User: The target is a PaaI family thioesterase from Rhodovulum sulfidophilum.

Target sequence: MEIAERHSNAEGRMHGGVIASLLDAACGLPVRFIAPETDLVRAVTLTLSVSYIAAPKGPRVRATGRITGGGHRLVFSSGEVRDTDGRLIATATGSFKRLAPAAPGPTSKEPT

Starting nanobody, numbered sequentially along the chain: EVQLVESGGGLVQAGGSLRLSCVASGITVETALLAWYRQPPGNERDWVATIYLIIENYADSVKGRFTVSRDNAKNTLYLQMNSLEPEDTATYYCWDANNKIWGQGTLVTVSS

Backbone model:
């Protein structure tokens, strides 16, 4: 009895990298919204910690994220990836820095 | 030129369902960062949901009742609204974050 382990291993490694990228985006995306404004602020990831829970059973997954804390400039989020049946595939926590406009008052009209 | 055209609004009784459509031109909805916002009468525009690739985010007030989706072949964004409440009464807008373009809006009225 032969199994396609070589084929599965390559696909498994690629799935892990894709899942981490999805979690980075899902955690960061809520950080970029400013209600009620129309502008989407820029943000960069500072940290992302991913926990892989289960392998995806098919090609379709969903990623969600939400802000869990922080302030105007430094924001914390959590996220998860689930398959279409709701099975938990992976989770993440992360921190992000907003780059879009600083709060009024910085003297950054300067410099050099 | 990017254009977004919403449709599907109307009058519905509480507990009912509606599906809103946002037909896009000048962008590809499959890869666009798109969102639904709503503006209740006399109030500011509030974020409702975001979709980017396979990432979905929802405001707490609509989570579990509303589902964002798209049809890439029709280049159309959808908002499925179930278990509608009078508080969901608003003009609903789709928004393209990359080009900062709003649709014209579609009015949803939920009566008790």
């Amino acid at each position: 009895m032969e199994i396609a382990e070589r084929h599965s291993n390559a696909e498994g490694r690629m799935h892990g990298g894709v899942i981490a990228s999805l979690l980075d985006a899902a955690c960061g995306l809520p950080v970029r919204f400013i209600a009620p404004e129309t502008d989407l602020v820029r943000a960069v990831t500072l940290t992302l910690s991913v926990s892989y829970i289960a392998a995806p059973k098919g090609p379709r997954v969903r990623a969600t994220g939400r802000i869990t804390g922080g302030g105007h400039r430094l924001v914390f989020s959590s996220g998860e990836v689930r398959d279409t049946d709701g099975r938990l595939i992976a989770t993440a926590t992360g921190s992000f820095k907003r780059l879009a406009p600083a709060a009024p008052g910085p003297t950054s009209k300067e410099p050099t | 030129e990017v254009q977004l055209v919403e449709s599907g609004g109307g009058l519905v009784q509480a507990g009912g369902s509606l599906r809103l459509s946002c037909v896009a031109s000048g962008i590809t909805v499959e890869t666009a960062l798109l969102a639904w916002y709503r503006q209740p009468p006399g109030n500011e525009r509030d974020w409702v949901a975001t979709i980017y690739l396979i990432i979905e985010n929802y405001a707490d007030s609509v989570k579990g009742r509303f589902t964002v989706s798209r049809d890439n072949a029709k280049n159309t964004l959808y908002l499925q609204m179930n278990s509608l409440e009078p508080e969901d009464t608003a003009t609903y807008y789709c928004w393209d974050a990359n080009n900062k373009i709003w649709g014209q809006g579609t009015l949803v009225t939920v009566s008790s």

Advisor: All structures and binding effects here are computed rather than measured, so even the plausible ones remain predictions.

User: After mutating the binder's Ile54 to Gly, how well does it bind?

Advisor: Less well than before, the predictions suggest. Ile54, in CDR2, packs against the target's Leu22 and Val61, and its backbone hydrogen-bonds to that of target Ala63. The mutant has no reliable docked structure. Glycine removes the hydrophobic side chain and loosens the backbone, and either could undermine this contact.

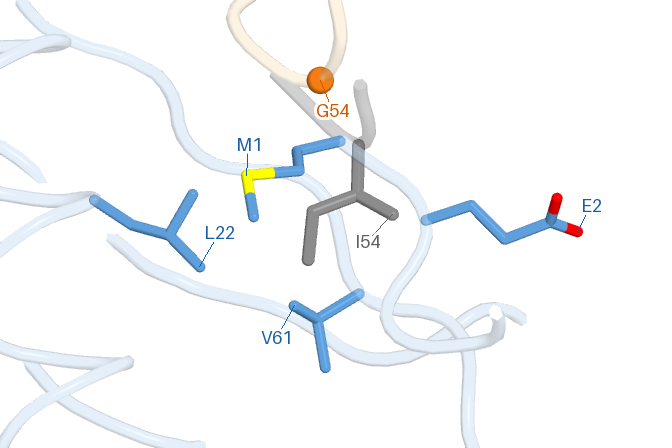
Ile54 to Gly near target Leu22 and Val61, with the old side chain in gray, the new residue in orange and the target in blue. Throughout, dashed lines are the polar contacts of just the one model drawn; a bond that most other predictions lack is treated as absent in the text.

User: Is combining Leu33 to His, Thr50 to Ala, Ile55 to Met and Lys100 to Glu favourable or unfavourable?

Advisor: It is predicted to be unfavourable, with no clear binding position. In the starting design, Leu33 rests on target Leu29 and Leu40, Thr50 on Leu29 and Phe33, and Ile55 on Ala25 and Ala26. Lys100 forms a salt bridge with target Asp39, which glutamate would probably repel. The blame can't be assigned to one mutation from this mutant.

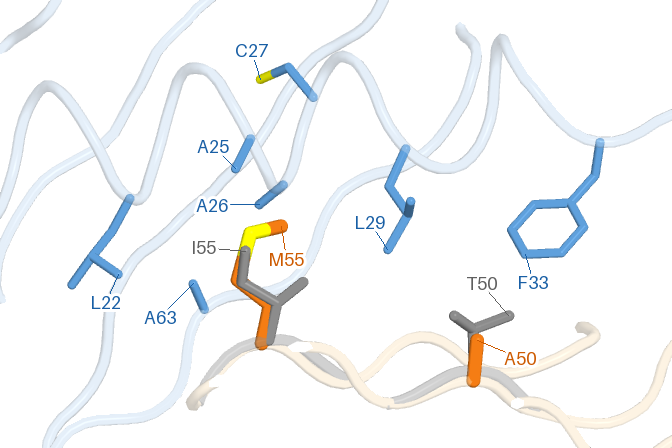
Ile55 to Met and Thr50 to Ala, laid onto the earlier pose near target Ala25, Ala26, Leu29 and Phe33.

User: What impact does Asn57 to Tyr have on binding strength?

Advisor: Predicted binding strength decreases. The binder's Asn57 lies against target Pro30 and hydrogen-bonds to the backbone of Gly65. With tyrosine, the complex can't be modelled with confidence. A residue this close to the target's backbone may have no room for a ring.

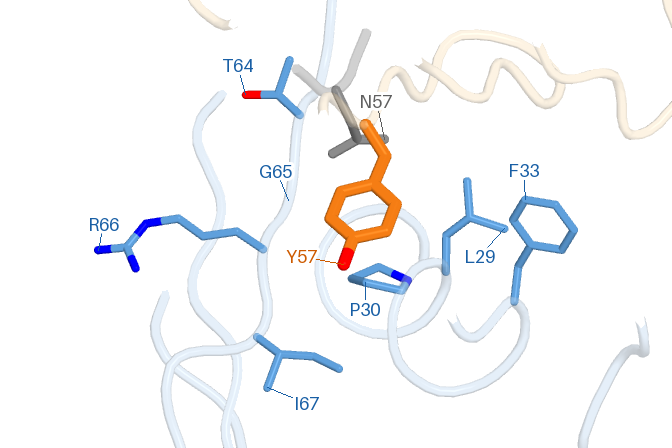
Asn57 to Tyr beside target Pro30 and Gly65.

User: Can I order Thr50 to Gln, Tyr52 to Val, Glu56 to Asp and Ala97 to Gly together without worrying about losing binding?

Advisor: No, binding is expected to drop, and the binder's placement becomes uncertain. Glutamine puts a longer polar group where Thr50 meets target Leu29 and Phe33, and glycine removes the methyl that Ala97 sets against target Leu40. Tyr52 only grazes target Leu29, while Glu56 pairs with target Arg62. Any of these mutations could be harmless alone.

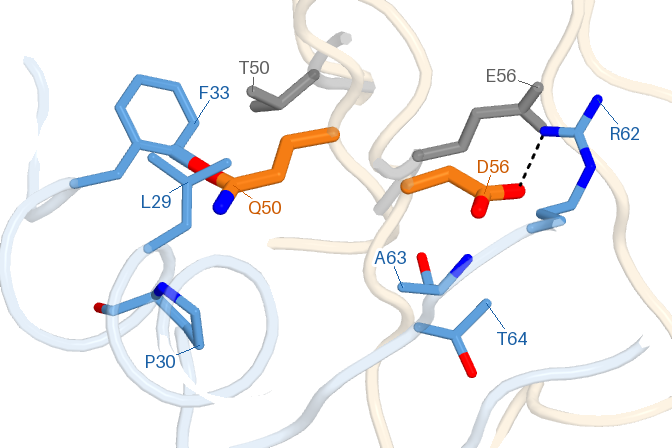
Glu56 to Asp and Thr50 to Gln, with target Leu29, Phe33 and Arg62.

User: Would Ile55 to Trp strengthen how the binder grips the target?

Advisor: No, it weakens the modelled grip. The binder's Ile55 sits against Ala25 and Ala26 on a target helix, and the mutant finds no convincing fit. Tryptophan's double ring is probably too large for that spot.

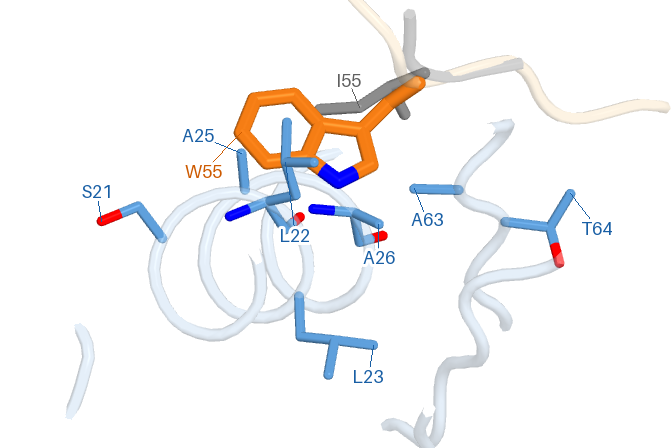
Ile55 to Trp, laid onto the earlier pose beside target Ala25 and Ala26.

User: After Ala35 to Asp, Glu56 to Asp, Asn57 to Arg and Trp95 to His, how well does it bind?

Advisor: Probably less well, as no dependable complex is predicted. Aspartate brings a charge to where Ala35 brushes target Phe33, and histidine shrinks the ring that Trp95 lays on target Phe33 and Leu40. Arginine adds bulk near target Pro30, and Asp56 shortens the acid facing target Arg62. Their effects can't be separated here.

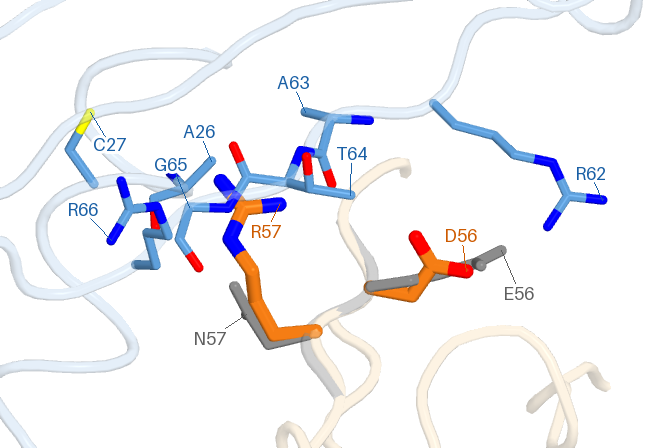
Asn57 to Arg and Glu56 to Asp, laid onto the earlier pose near target Arg62, Thr64 and Gly65.

User: Is the set Leu33 to Phe, Tyr52 to Trp, Ile55 to Phe and Asn57 to Tyr favourable for binding?

Advisor: It is computed to be unfavourable, and the docking is unresolved. Each mutation puts a larger aromatic group where the binder meets the target's helical surface around Ala25, Ala26, Leu29 and Pro30, so crowding is plausible. Tyr57 already does poorly alone and could be enough to explain it.

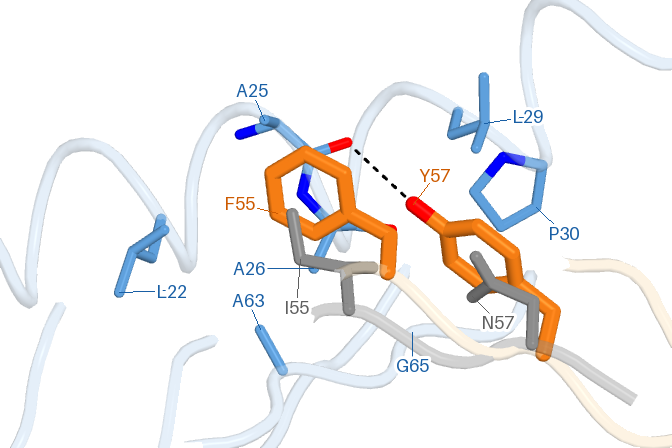
Asn57 to Tyr and Ile55 to Phe, with target Ala25, Ala26, Pro30 and Gly65.

User: How does Ile55 to Leu affect binding strength?

Advisor: It decreases in the predictions, which give no trustworthy arrangement of the two proteins. Leucine matches isoleucine in size and hydrophobicity but branches one carbon farther from the backbone. That suggests shape matters against target Ala25 and Ala26.

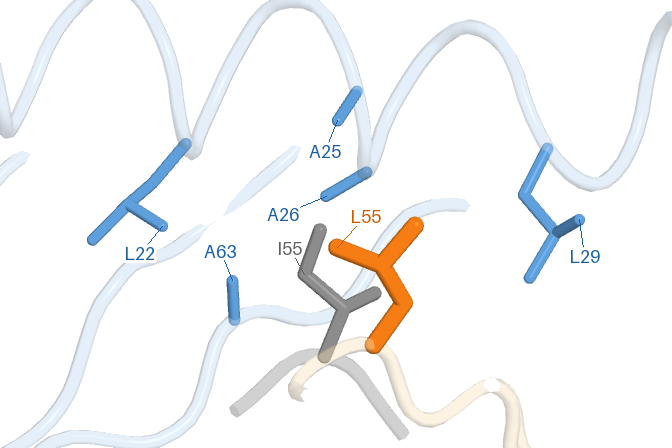
Ile55 to Leu facing target Ala25 and Ala26.

User: Can I order Ala97 to Ser without losing binding?

Advisor: Yes, predicted binding holds about steady. Ala97, in CDR3, packs against target Leu40, whereas serine just skims it. The binder's Trp95 also loses its contact with Leu40, while its Ile54 picks up target Ile3. These small changes may offset each other. The starting sequence remains the best design so far.

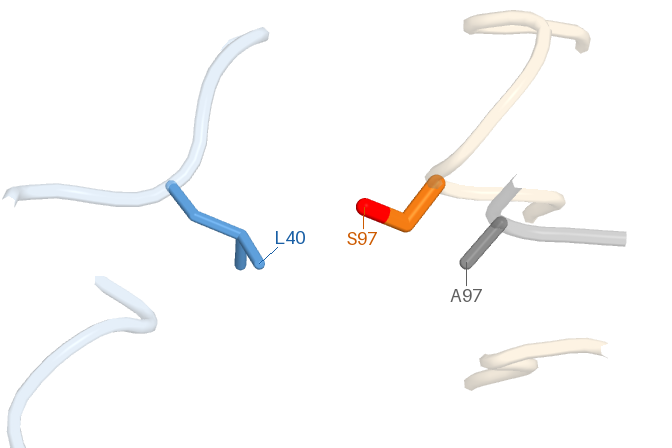
Ala97 to Ser next to target Leu40.

User: Would Ile55 to Met, on its own, strengthen the grip?

Advisor: No, the predicted grip weakens, and the binder has no well-defined position. Methionine is long, flexible and unbranched. Together with the leucine and tryptophan results, this suggests that target Ala25 and Ala26 suit a compact side chain that branches right next to the backbone.

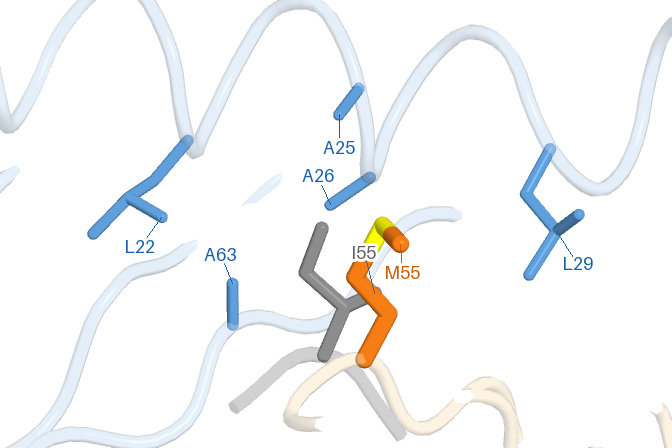
Ile55 to Met facing target Ala25 and Ala26.

User: After Ile54 to Met, how well does it bind?

Advisor: Better than before, according to the predictions. Met54 keeps the packing on target Leu22 and the backbone hydrogen bond to Ala63, but gives up Val61. The binder's neighbouring Ile55 now reaches Leu22 too. A flexible hydrophobic chain may let the loop settle more comfortably while supplying packing that glycine cannot. This becomes the best design so far.

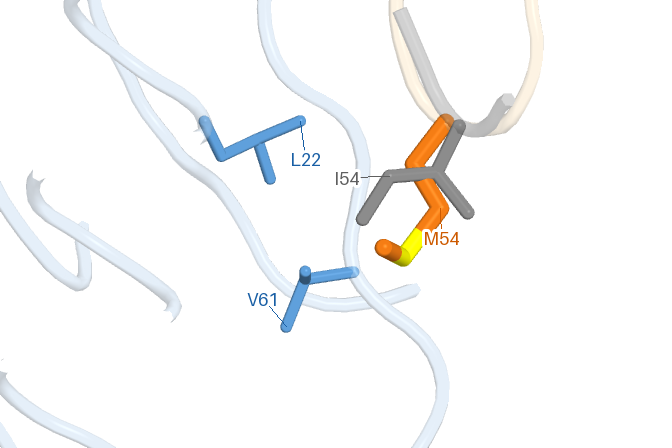
Ile54 to Met beside target Leu22 and Val61.

User: With Met54 in place, is Ile55 to Pro favourable or unfavourable?

Advisor: Strongly unfavourable in the modelling, which yields no credible complex. The binder's Ile55 covers target Leu22, Ala25 and Ala26 at this stage. Proline restricts the backbone and lacks an amide hydrogen, so it may distort the stretch where the binder's residues 54 and 56 hydrogen-bond to the target strand.

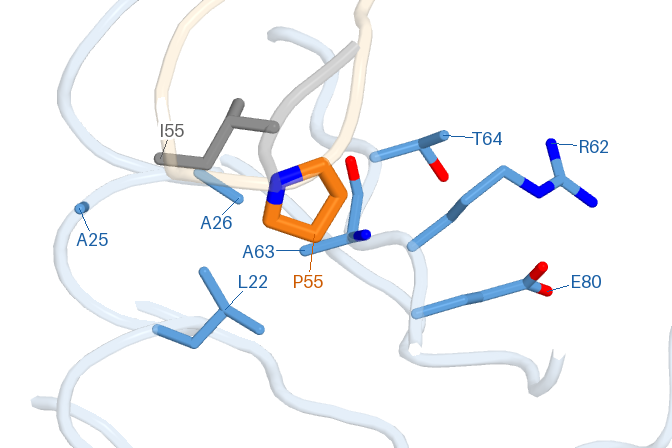
Ile55 to Pro, laid onto the earlier pose near target Leu22, Ala25, Ala26 and Ala63.

User: What does Asn57 to Ala do to binding strength?

Advisor: Predicted strength increases. Alanine keeps the contact with target Pro30 but loses asparagine's hydrogen bond to Gly65, and the binder shifts. Its Trp47 gains packing on target Pro30 and Phe33, and its Thr50 on Leu29. Packing is lost between its Leu33 and target Leu29, its Tyr37 and Pro36, and its Lys100 and Asp39. Since tyrosine does worse here, a small residue seems to let the surfaces fit better. Ala57 joins Met54 in the best design so far.

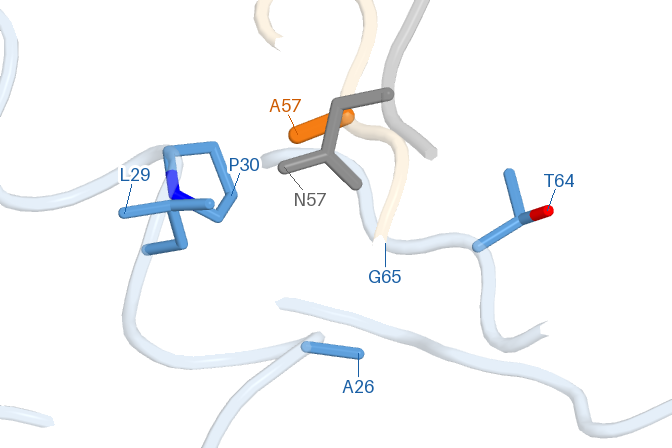
Asn57 to Ala beside target Pro30, Thr64 and Gly65.

User: Can I order Glu56 to Asp on that background without worrying about losing binding?

Advisor: Yes, binding is expected to improve. Like glutamate, Asp56 forms a salt bridge with target Arg62 and backbone hydrogen bonds with Ala63 and Gly65. It packs less on Arg62, but now touches and hydrogen-bonds to target Thr64. The shorter chain appears to hold its acid within reach of both. The earlier mutants containing Asp56 have other mutations and a different background, which may account for their poorer results. Asp56 is carried forward.

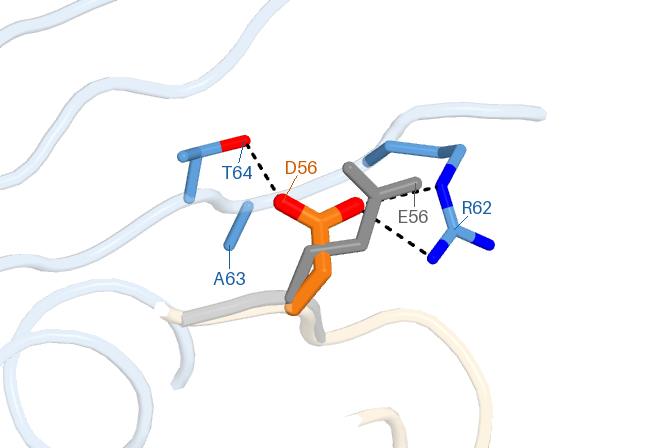
Glu56 to Asp with target Arg62, Ala63 and Thr64.

User: Would Met54 to Arg, Ile55 to Gln, Asp56 to Thr and Trp95 to Tyr together strengthen the grip?

Advisor: No, the computed grip is far weaker, with no settled binding mode. Charged and polar groups replace the hydrophobic ones facing target Leu22, Ala25 and Ala26, and threonine can't form the salt bridge to Arg62. The binder's Trp95, by now resting on target Thr38, also shrinks. Each could contribute, but none is tested alone.

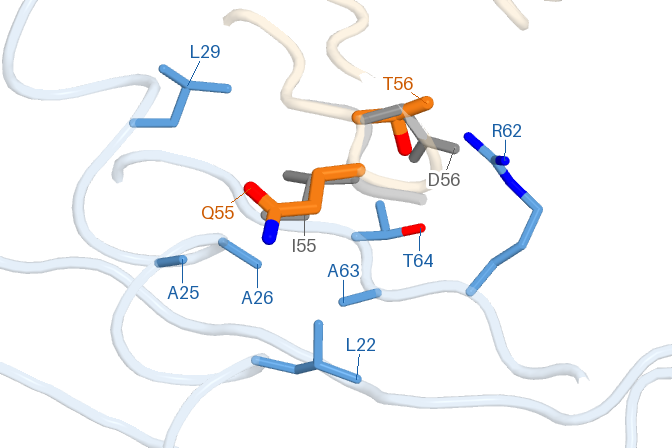
Ile55 to Gln and Asp56 to Thr, laid onto the earlier pose near target Ala25, Ala26, Arg62 and Thr64.

User: After Thr50 to Val, Leu53 to Phe, Ile55 to Thr and Tyr58 to Phe, how well does it bind?

Advisor: Probably better, going by the predictions. Val50 keeps the contacts with target Leu29 and Phe33, with a methyl replacing a hydroxyl against those nonpolar residues. Thr55 retains target Ala26 but not Ala25, and shares isoleucine's branching next to the backbone. Phe58, like tyrosine, packs on target Thr64 and makes a backbone hydrogen bond with Gly65. Leu53 only brushes target Arg62, and Phe53 has no consistent contact. Elsewhere, the binder's Leu33 gains packing on target Leu40, and its Asp56 on Arg62. The credit belongs to the group, and all four enter the best design so far.

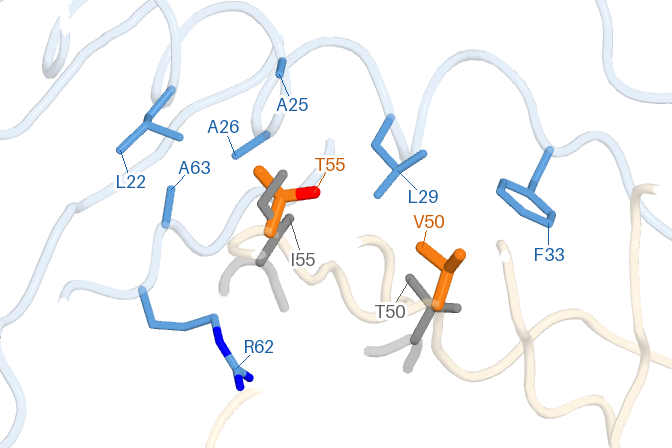
Ile55 to Thr and Thr50 to Val, with target Ala26, Leu29 and Phe33.

User: Is Ala35 to Leu favourable or unfavourable for binding?

Advisor: It is predicted to be very unfavourable. The binder's Ala35 now packs directly against target Phe33, and with leucine no secure placement emerges. The larger side chain probably takes up space that the target's ring needs.

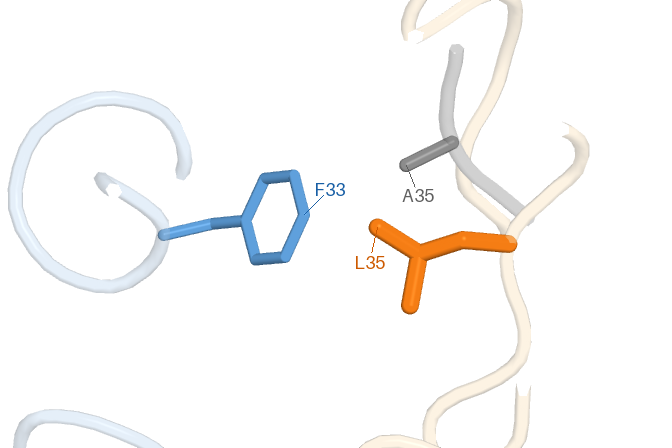
Ala35 to Leu beside target Phe33.

User: What is the impact of Ile51 to Glu on binding strength?

Advisor: Predicted strength falls sharply. The binder's Ile51 makes only glancing contact with target Arg62, whereas glutamate packs against it and forms a salt bridge. The binder's Arg70 also stops sitting close to that like charge. These contacts look helpful and don't explain the result. One possibility is that isoleucine supports the nanobody's own fold beneath CDR2.

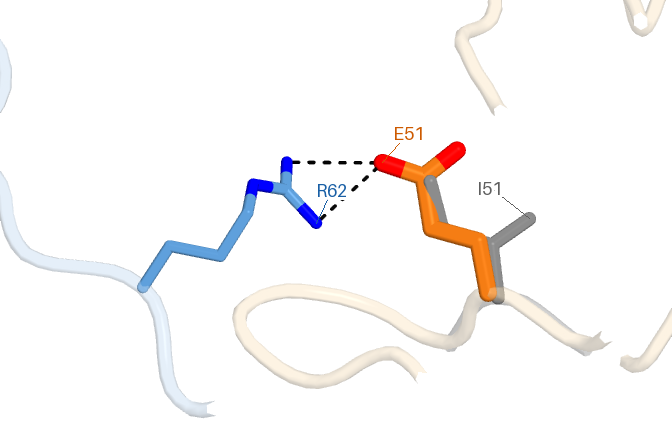
Ile51 to Glu beside target Arg62.

User: Which design is best overall?

Advisor: The one carrying Val50, Phe53, Met54, Thr55, Asp56, Ala57 and Phe58. It is predicted to bind far better than the starting nanobody, and its interface is modelled with confidence.

Final sequence: EVQLVESGGGLVQAGGSLRLSCVASGITVETALLAWYRQPPGNERDWVAVIYFMTDAFADSVKGRFTVSRDNAKNTLYLQMNSLEPEDTATYYCWDANNKIWGQGTLVTVSS

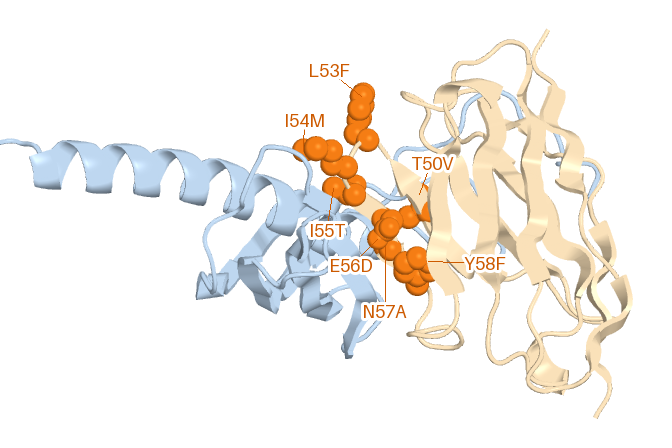
The whole final complex, with the target in pale blue, the binder in pale orange and the side chains that differ from the start as orange spheres.

User: What does this target want from a binder?

Advisor: The predictions favor a CDR2 that runs along the target strand, with the backbones of binder residues 54, 56 and 58 hydrogen-bonding to target Ala63 and Gly65. They prefer a flexible hydrophobic residue at 54 against target Leu22, a compact one branched next to the backbone at 55 against Ala26, a short acid at 56 for Arg62 and Thr64, and a small residue at 57 against Pro30. An aromatic ring at 58 covers target Thr64.

Target Phe33 is surrounded by the binder's Ala35, Tyr37, Trp47 and Val50, where close, largely nonpolar packing appears to suit it. The binder's Leu33 covers target Leu40, and its Trp95 and Trp102 meet Thr38. Its Asp60 and Lys100 form salt bridges with target Arg66 and Asp39, though neither is tested alone.

The predictions argue against extra bulk at binder positions 35 and 57, glycine at 54, and leucine, methionine, tryptophan or proline at 55. They also favor keeping Ile51, even when an acid there offers a new salt bridge.